# Antibody Fv designs against a gammaproteobacterial ABC transporter substrate-binding protein

Target, an ABC transporter substrate-binding protein from Gammaproteobacteria: SDLLLMTTLIDPRHMLVLGPNCLFQEVLDEYGIVNAWQGETNFWGSTAVSIDRLAMYKEADVICFDHGNSTDMNALMATPLWQAMPFVRAGRFHR

Starting Fv, with its heavy chain (HC) and light chain (LC) each numbered sequentially: VH: EVQLQQSGAELVRPGALVKLSCKASGFTVTDYVIHWVKQRPEQGLELIGWILPRRGKTIYDPKFQDKASITADTSSNTAYLQLSSLTSEDTAVYYCARQGLFYLDYWGQGTTLTVSS VL: DIKMTQSPSSMSASLGESVTITCKASRDVNFVLSWYQQKPWKSPKTLIYYAKSLADGVPSRFSGSGSGQDYSLTISSLESDDTATYYCLQFQDELPTFGSGTKLELK

All structures and binding effects here are a model's predictions, not measurements.

## The loop bearing F43 and W44

Against the starting design, our initial reference, LC F31L/D93P/E94A/P96L is predicted to give a much poorer binder. In the reference, LC F31 rests on target I10, H14 and A48, while LC D93, E94 and P96 in CDR-L3 meet target F43 and W44. The variant cannot be placed reliably on the target. Proline at LC 93 lacks a backbone NH and may distort the loop, but no replacement is tested alone here.

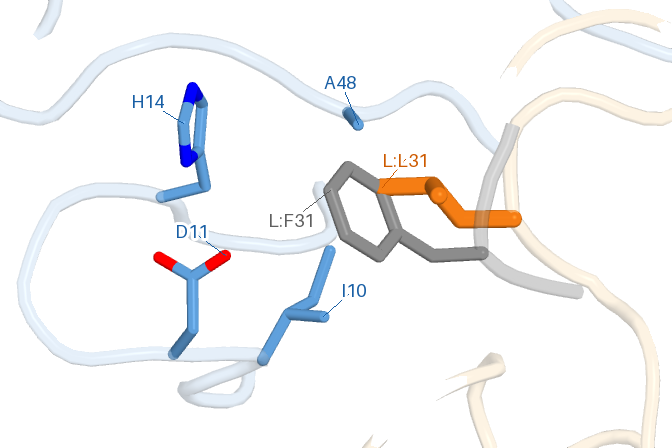
LC F31L near target I10, D11, H14 and A48, with the old side chain gray, the new one orange and target residues blue. Throughout, dashed lines are the polar contacts of just the one model drawn; the description keeps to bonds found in a majority of the models.

Following LC F91Y, the Fv is expected to bind about as strongly as before. The tyrosine trades side-chain packing against target W44 for a backbone hydrogen bond to it. HC F102 leaves target W44 and S46 for T8 and F65, so the gains and losses may cancel.

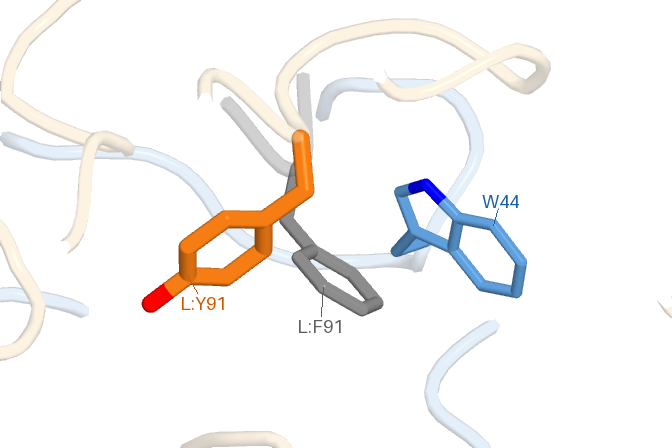
LC F91Y beside target W44.

With HC V33K and LC Y50E/Q92Y/D93F, the modelled Fv holds the target far less firmly. HC V33 originally touches target W44, LC Y50 covers T8 and L16, and LC Q92 and D93 hydrogen bond to the N42–W44 stretch. No trustworthy complex emerges. Putting charges against two largely nonpolar patches is a plausible cause.

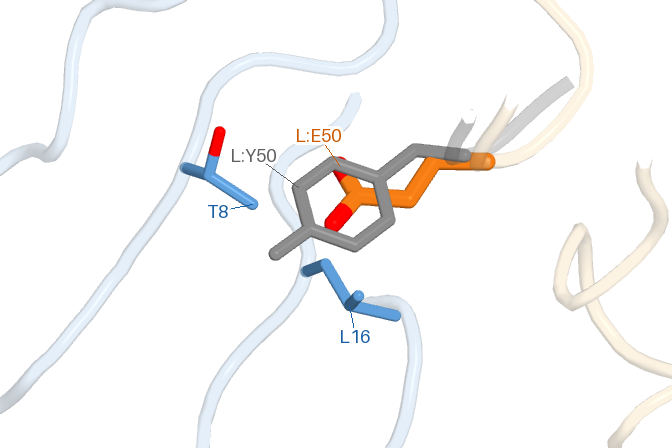
LC Y50E beside target T8 and L16.

## The hydrophobic face around L16 and L18

The design with HC R55T/L101W/F102Y and LC F91Y is predicted to associate less readily than the reference. HC W101 reaches beyond target L18 to F24 and F65, but HC Y102 keeps only L18, losing L16, W44 and S46. HC T55 gives up the salt bridge to target E26, while LC Y91 stays against W44. The wider reach of tryptophan apparently fails to cover these losses.

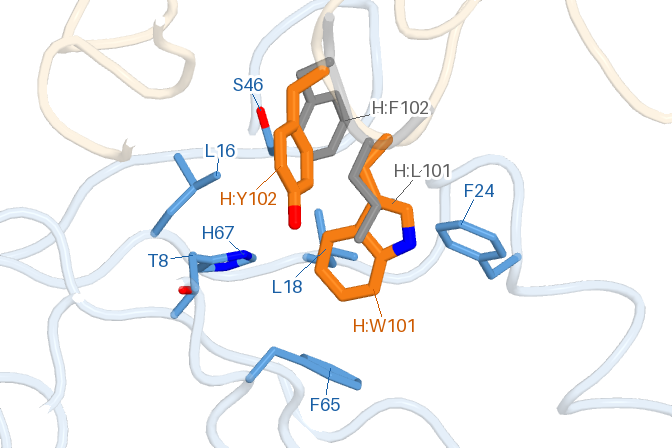
HC F102Y/L101W among target T8, L16, L18, F24, S46, F65 and H67.

Calculations indicate that HC F102M favors complex formation, and it becomes the reference. This CDR-H3 methionine keeps target L16, W44 and S46 but lets go of L18. LC F91 gains a backbone hydrogen bond to target W44, while HC V33 and LC P96 lose touch with it. A flexible side chain may fit more easily, though the contacts do not clearly explain the gain.

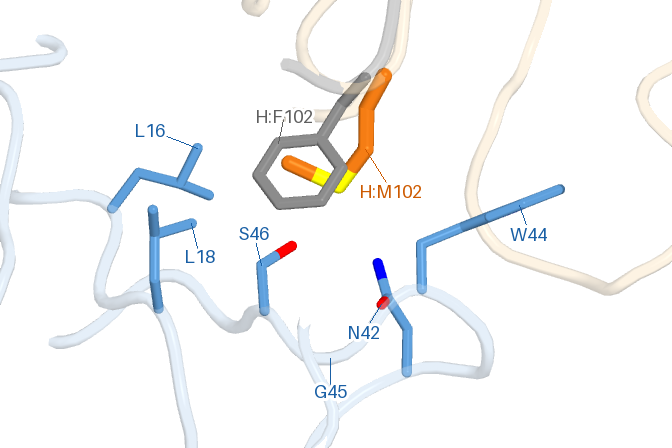
HC F102M among target L16, L18, N42, W44, G45 and S46.

The variant combining HC L101G with LC Y50F/D56N/E94Y is a weaker predicted binder than the reference. LC F50 still covers target T8 and L16, LC Y94 still meets F43, and LC 56 stays outside the interface. The evident loss is at HC 101, where glycine has no side chain to lay against target L18, making it the likeliest cause.

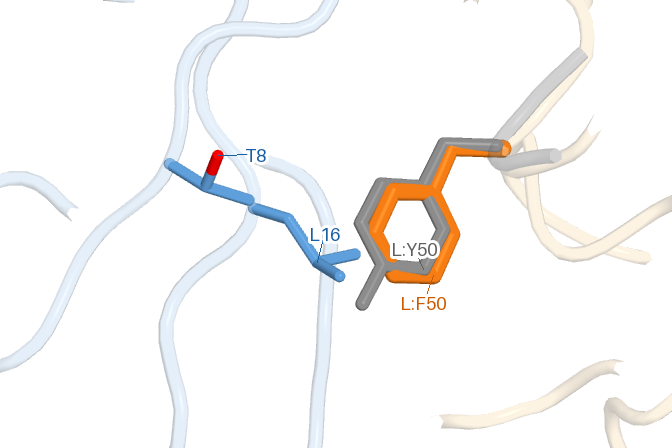
LC Y50F beside target T8 and L16.

Against the reference, HC W50L and LC F31I/F91M/Q92Y are predicted to leave a poorer binder. HC L50 loses target F43, and LC I31 keeps I10 but loses H14 and A48. LC M91 retains only its backbone hydrogen bond to target W44, and LC Y92 stays on N42 without the backbone pairing to F43. New contacts elsewhere seem not to make up for three lost aromatic rings.

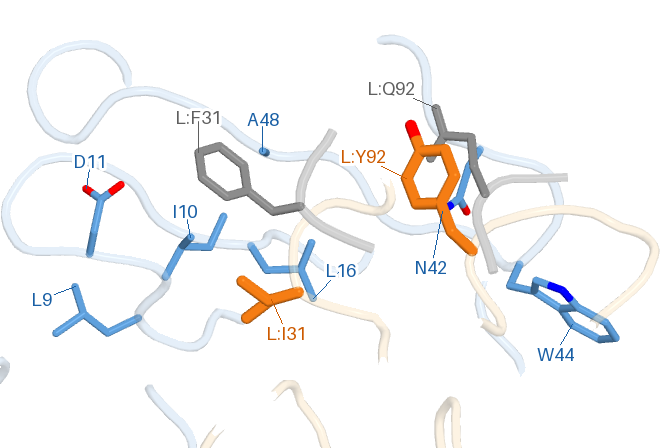
LC F31I/Q92Y near target L9, I10, D11, L16, N42, W44 and A48.

## The edge around D66 and H67

Following HC G100Y/M102F and LC S53R/A55E, the Fv is expected to bind more strongly, and this design becomes the reference. HC Y100 puts a ring against target H67, where glycine offered nothing. LC S53 only grazed target L9, whereas arginine lies along L9 and I10, hydrogen bonds to the L9 and N69 backbones, and forms a salt bridge with D66. The restored HC F102 meets target L18, W44, G45 and S46, and LC E55 makes no lasting contact. The interface probably benefits from extending onto this edge, though the credit cannot be divided.

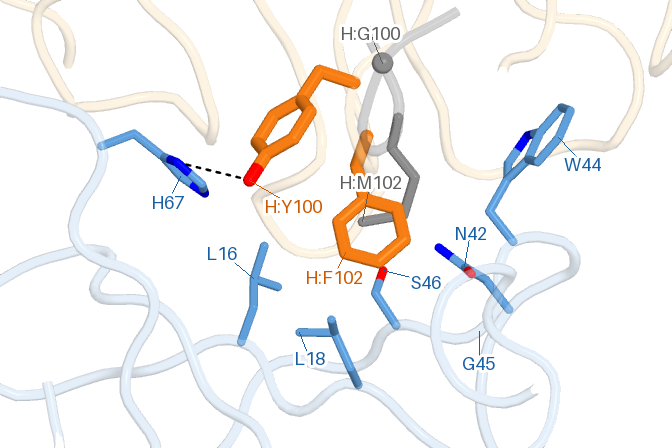
HC M102F/G100Y among target L16, L18, N42, W44, G45, S46 and H67.

With HC V29I/Y100G and LC F31L/R53S, the modelled grip on the target is far weaker. HC G100 abandons target H67, and LC S53 offers only a hydrogen bond to the I10 backbone, being too short and uncharged to pair with D66. LC L31 loses target H14 and A48, while HC 29 remains out of contact. The result supports the value of the edge contacts, although the lost LC ring may contribute too.

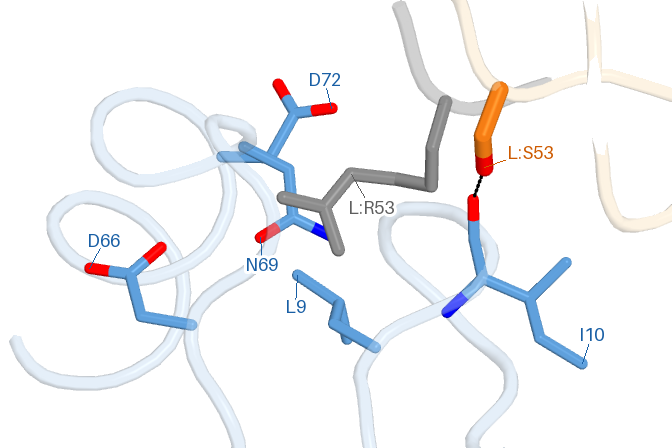
LC R53S near target L9, I10, D66, N69 and D72.

The design carrying HC Y100S and LC V32L/R53S/Q92Y is predicted to associate less readily than the reference. HC S100 does not reach target H67, and LC S53 merely brushes L9 and I10. LC L32 settles against target L16, and LC Y92 stays on N42. Binding thus appears to suffer from losing the edge contacts even with LC F31 intact.

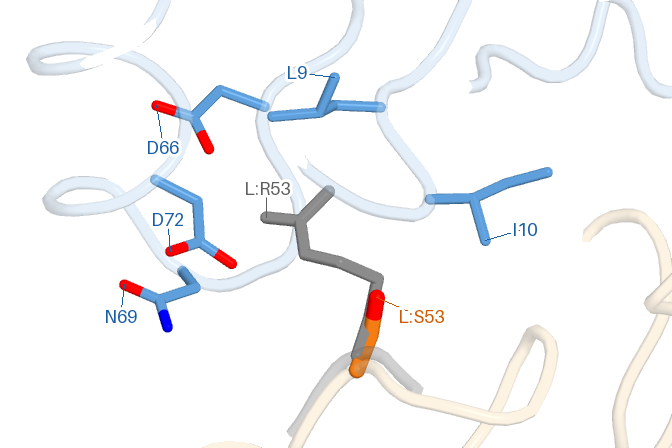
LC R53S with target L9, I10, D66, N69 and D72.

Calculations indicate that HC L101M is roughly neutral toward complex formation, so it is not kept. Methionine meets target F65 where leucine met L18, and HC F102 slips off target G45. One hydrophobic contact seems simply to substitute for another.

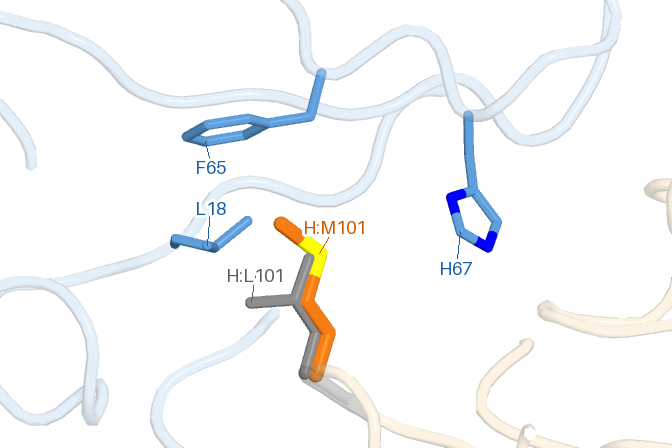
HC L101M near target L18, F65 and H67.

## The rim at E26 and the central face

The variant with HC R55V/F102L and LC D93E/E94H is a weaker predicted binder than the reference. HC V55 cannot form the salt bridge to target E26. HC L102 holds target L16 and W44 but loses L18, G45 and S46. LC E93 and H94 preserve their predecessors' contacts with target W44 and F43, which points toward the HC replacements.

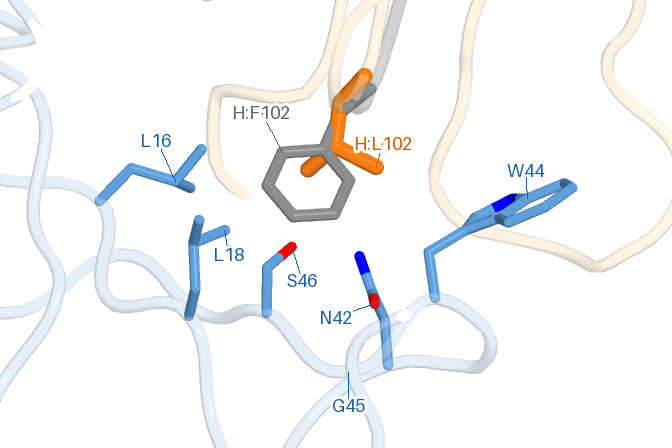
HC F102L among target L16, L18, N42, W44, G45 and S46.

Against the reference, HC R55Y and LC N30S/Y49H/R53V are predicted to give a poorer binder. HC Y55 hydrogen bonds to target E26 but lacks the complementary charge. LC V53 touches target I10 and G68, forfeiting the D66 salt bridge and the backbone hydrogen bonds. LC S30 loses a hydrogen bond to target T47, and the framework residue LC H49 only skims H67. Neutral side chains seem poor substitutes for the two arginines, though all four replacements cost something at the interface.

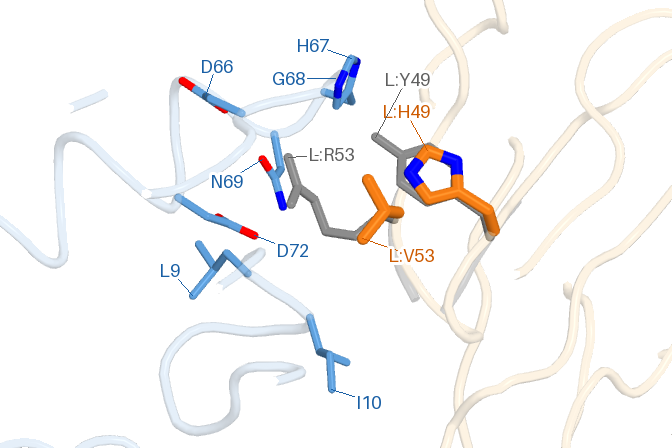
LC R53V/Y49H near target L9, I10, D66, H67, G68, N69 and D72.

Following LC E94A, expected binding is about the same, and the reference stands. Alanine touches target F43 as glutamate did, suggesting that the carboxylate adds little here.

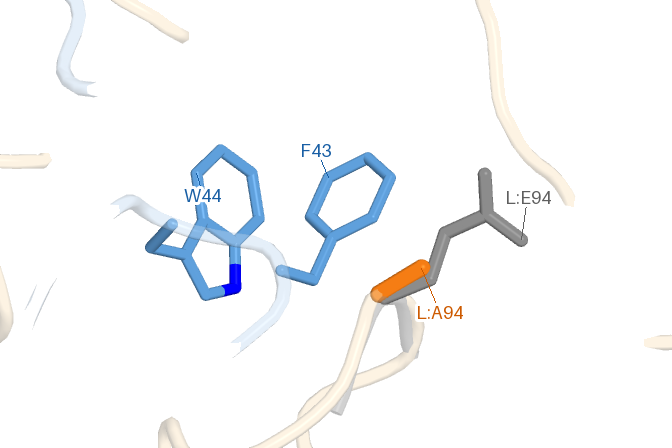
LC E94A beside target F43 and W44.

With HC P53L/K57Q/L101M and LC F31Y, the modelled Fv holds the target more firmly and becomes the reference. HC M101 now spans target T8, L18, F24 and F65, where leucine met only L18. LC Y31 keeps target I10 and A48 but loses H14. HC L53 makes no lasting contact and HC Q57 only grazes target F43, yet nearby HC R54 and R55 gain hydrogen bonds to the target L23 and C22 backbones, and HC V33 reaches L23. Removing the proline may let CDR-H2 settle closer. Since HC L101M was neutral alone, the gain presumably needs at least one of the other replacements.

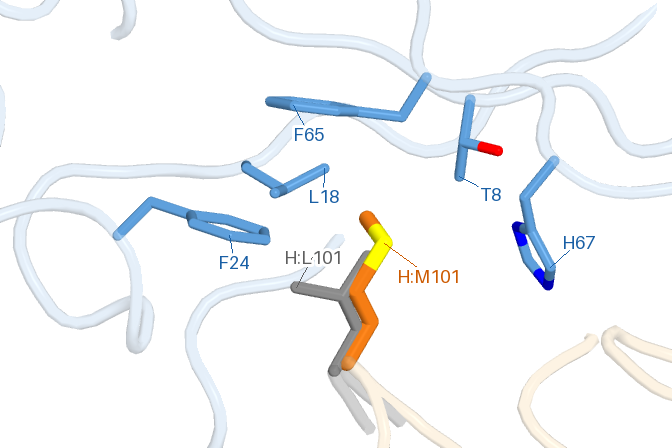
HC L101M among target T8, L18, F24, F65 and H67.

The design with HC F102Y/Y103N and LC Y49F/D93E is predicted to associate less readily than the reference. HC N103 loses both the ring contact and the hydrogen bond that tyrosine made with target H67. HC Y102 adds a hydrogen bond to target S46 but leaves L18 and G45, and its hydroxyl may be awkward on this nonpolar face. LC F49 and E93 keep their contacts with target H67 and W44, so the HC replacements are the likelier cause.

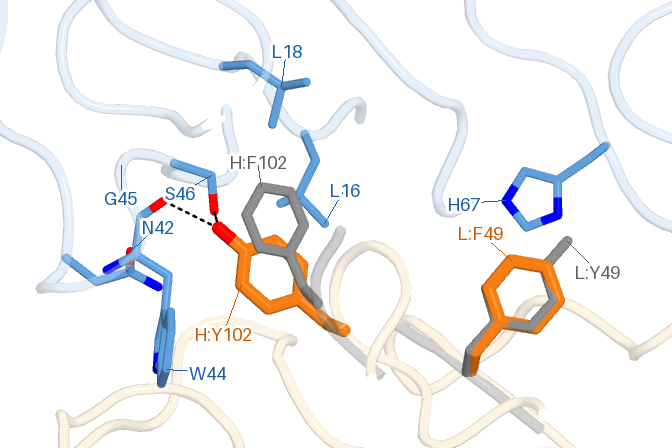
HC F102Y and LC Y49F among target L16, L18, N42, W44, G45, S46 and H67.

Calculations indicate that HC R55D/Y100R and LC Y31K/F91Y strongly disfavor complex formation. HC D55 loses target C22, L23 and E26, and its negative charge may repel E26. HC R100 leaves target H67, while LC Y91 stays against W44. LC K31 trades target A48 for H14 and a salt bridge to D11, apparently too little compensation.

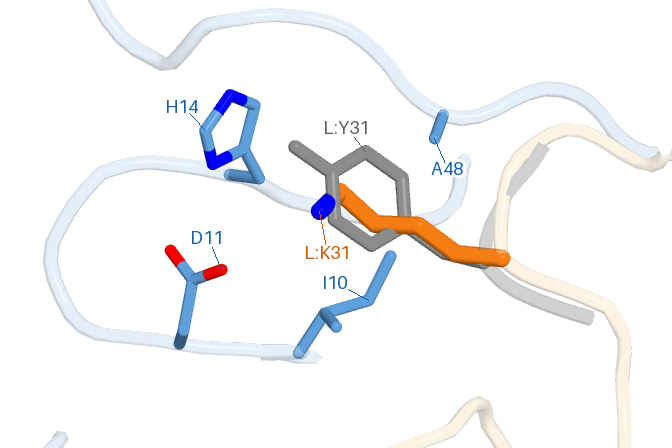
LC Y31K near target I10, D11, H14 and A48.

## The whole interface

The best design carries HC P53L/K57Q/G100Y/L101M and LC F31Y/S53R/A55E, with HC 102 back at phenylalanine. It is predicted to bind far better than the starting Fv, although its modelled interface is only moderately certain.

Final Fv: VH: EVQLQQSGAELVRPGALVKLSCKASGFTVTDYVIHWVKQRPEQGLELIGWILLRRGQTIYDPKFQDKASITADTSSNTAYLQLSSLTSEDTAVYYCARQYMFYLDYWGQGTTLTVSS VL: DIKMTQSPSSMSASLGESVTITCKASRDVNYVLSWYQQKPWKSPKTLIYYAKRLEDGVPSRFSGSGSGQDYSLTISSLESDDTATYYCLQFQDELPTFGSGTKLELK

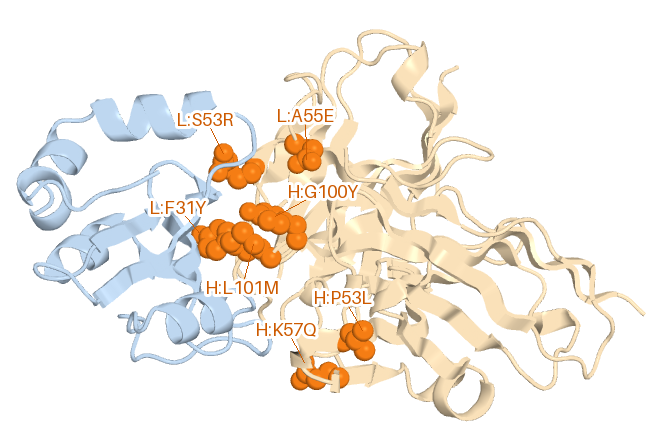
The final complex, with the target pale blue, the Fv pale orange and side chains that differ from the start as orange spheres.

The predictions favor a nonpolar center. Target F43 and W44 are enclosed by HC V33, W50, Q99 and F102 and by CDR-L3, which also hydrogen bonds to N42 and W44. The neighboring face of target T8, L16, L18, F24 and F65 suits methionine or leucine at HC 101, phenylalanine or methionine at HC 102, and an aromatic ring at LC 50.

Around that center, the predictions favor rings at HC 100, HC 103 and LC 49 for target H67, and at LC 31 for target I10 and A48. They also favor positive charges facing the target's acids: HC R54 and R55 at E26, LC K52 at D11, and LC R53 at D66. Alone, LC E94A and LC F91Y each make little predicted difference.

The replacements to avoid are those that shrink the contacting rings, strip the side chain from HC 101, remove the arginine at HC 55 or LC 53, put tyrosine or leucine at HC 102, or bring charge into the nonpolar center. These warnings come from combined replacements, so each is an inference about the individual position.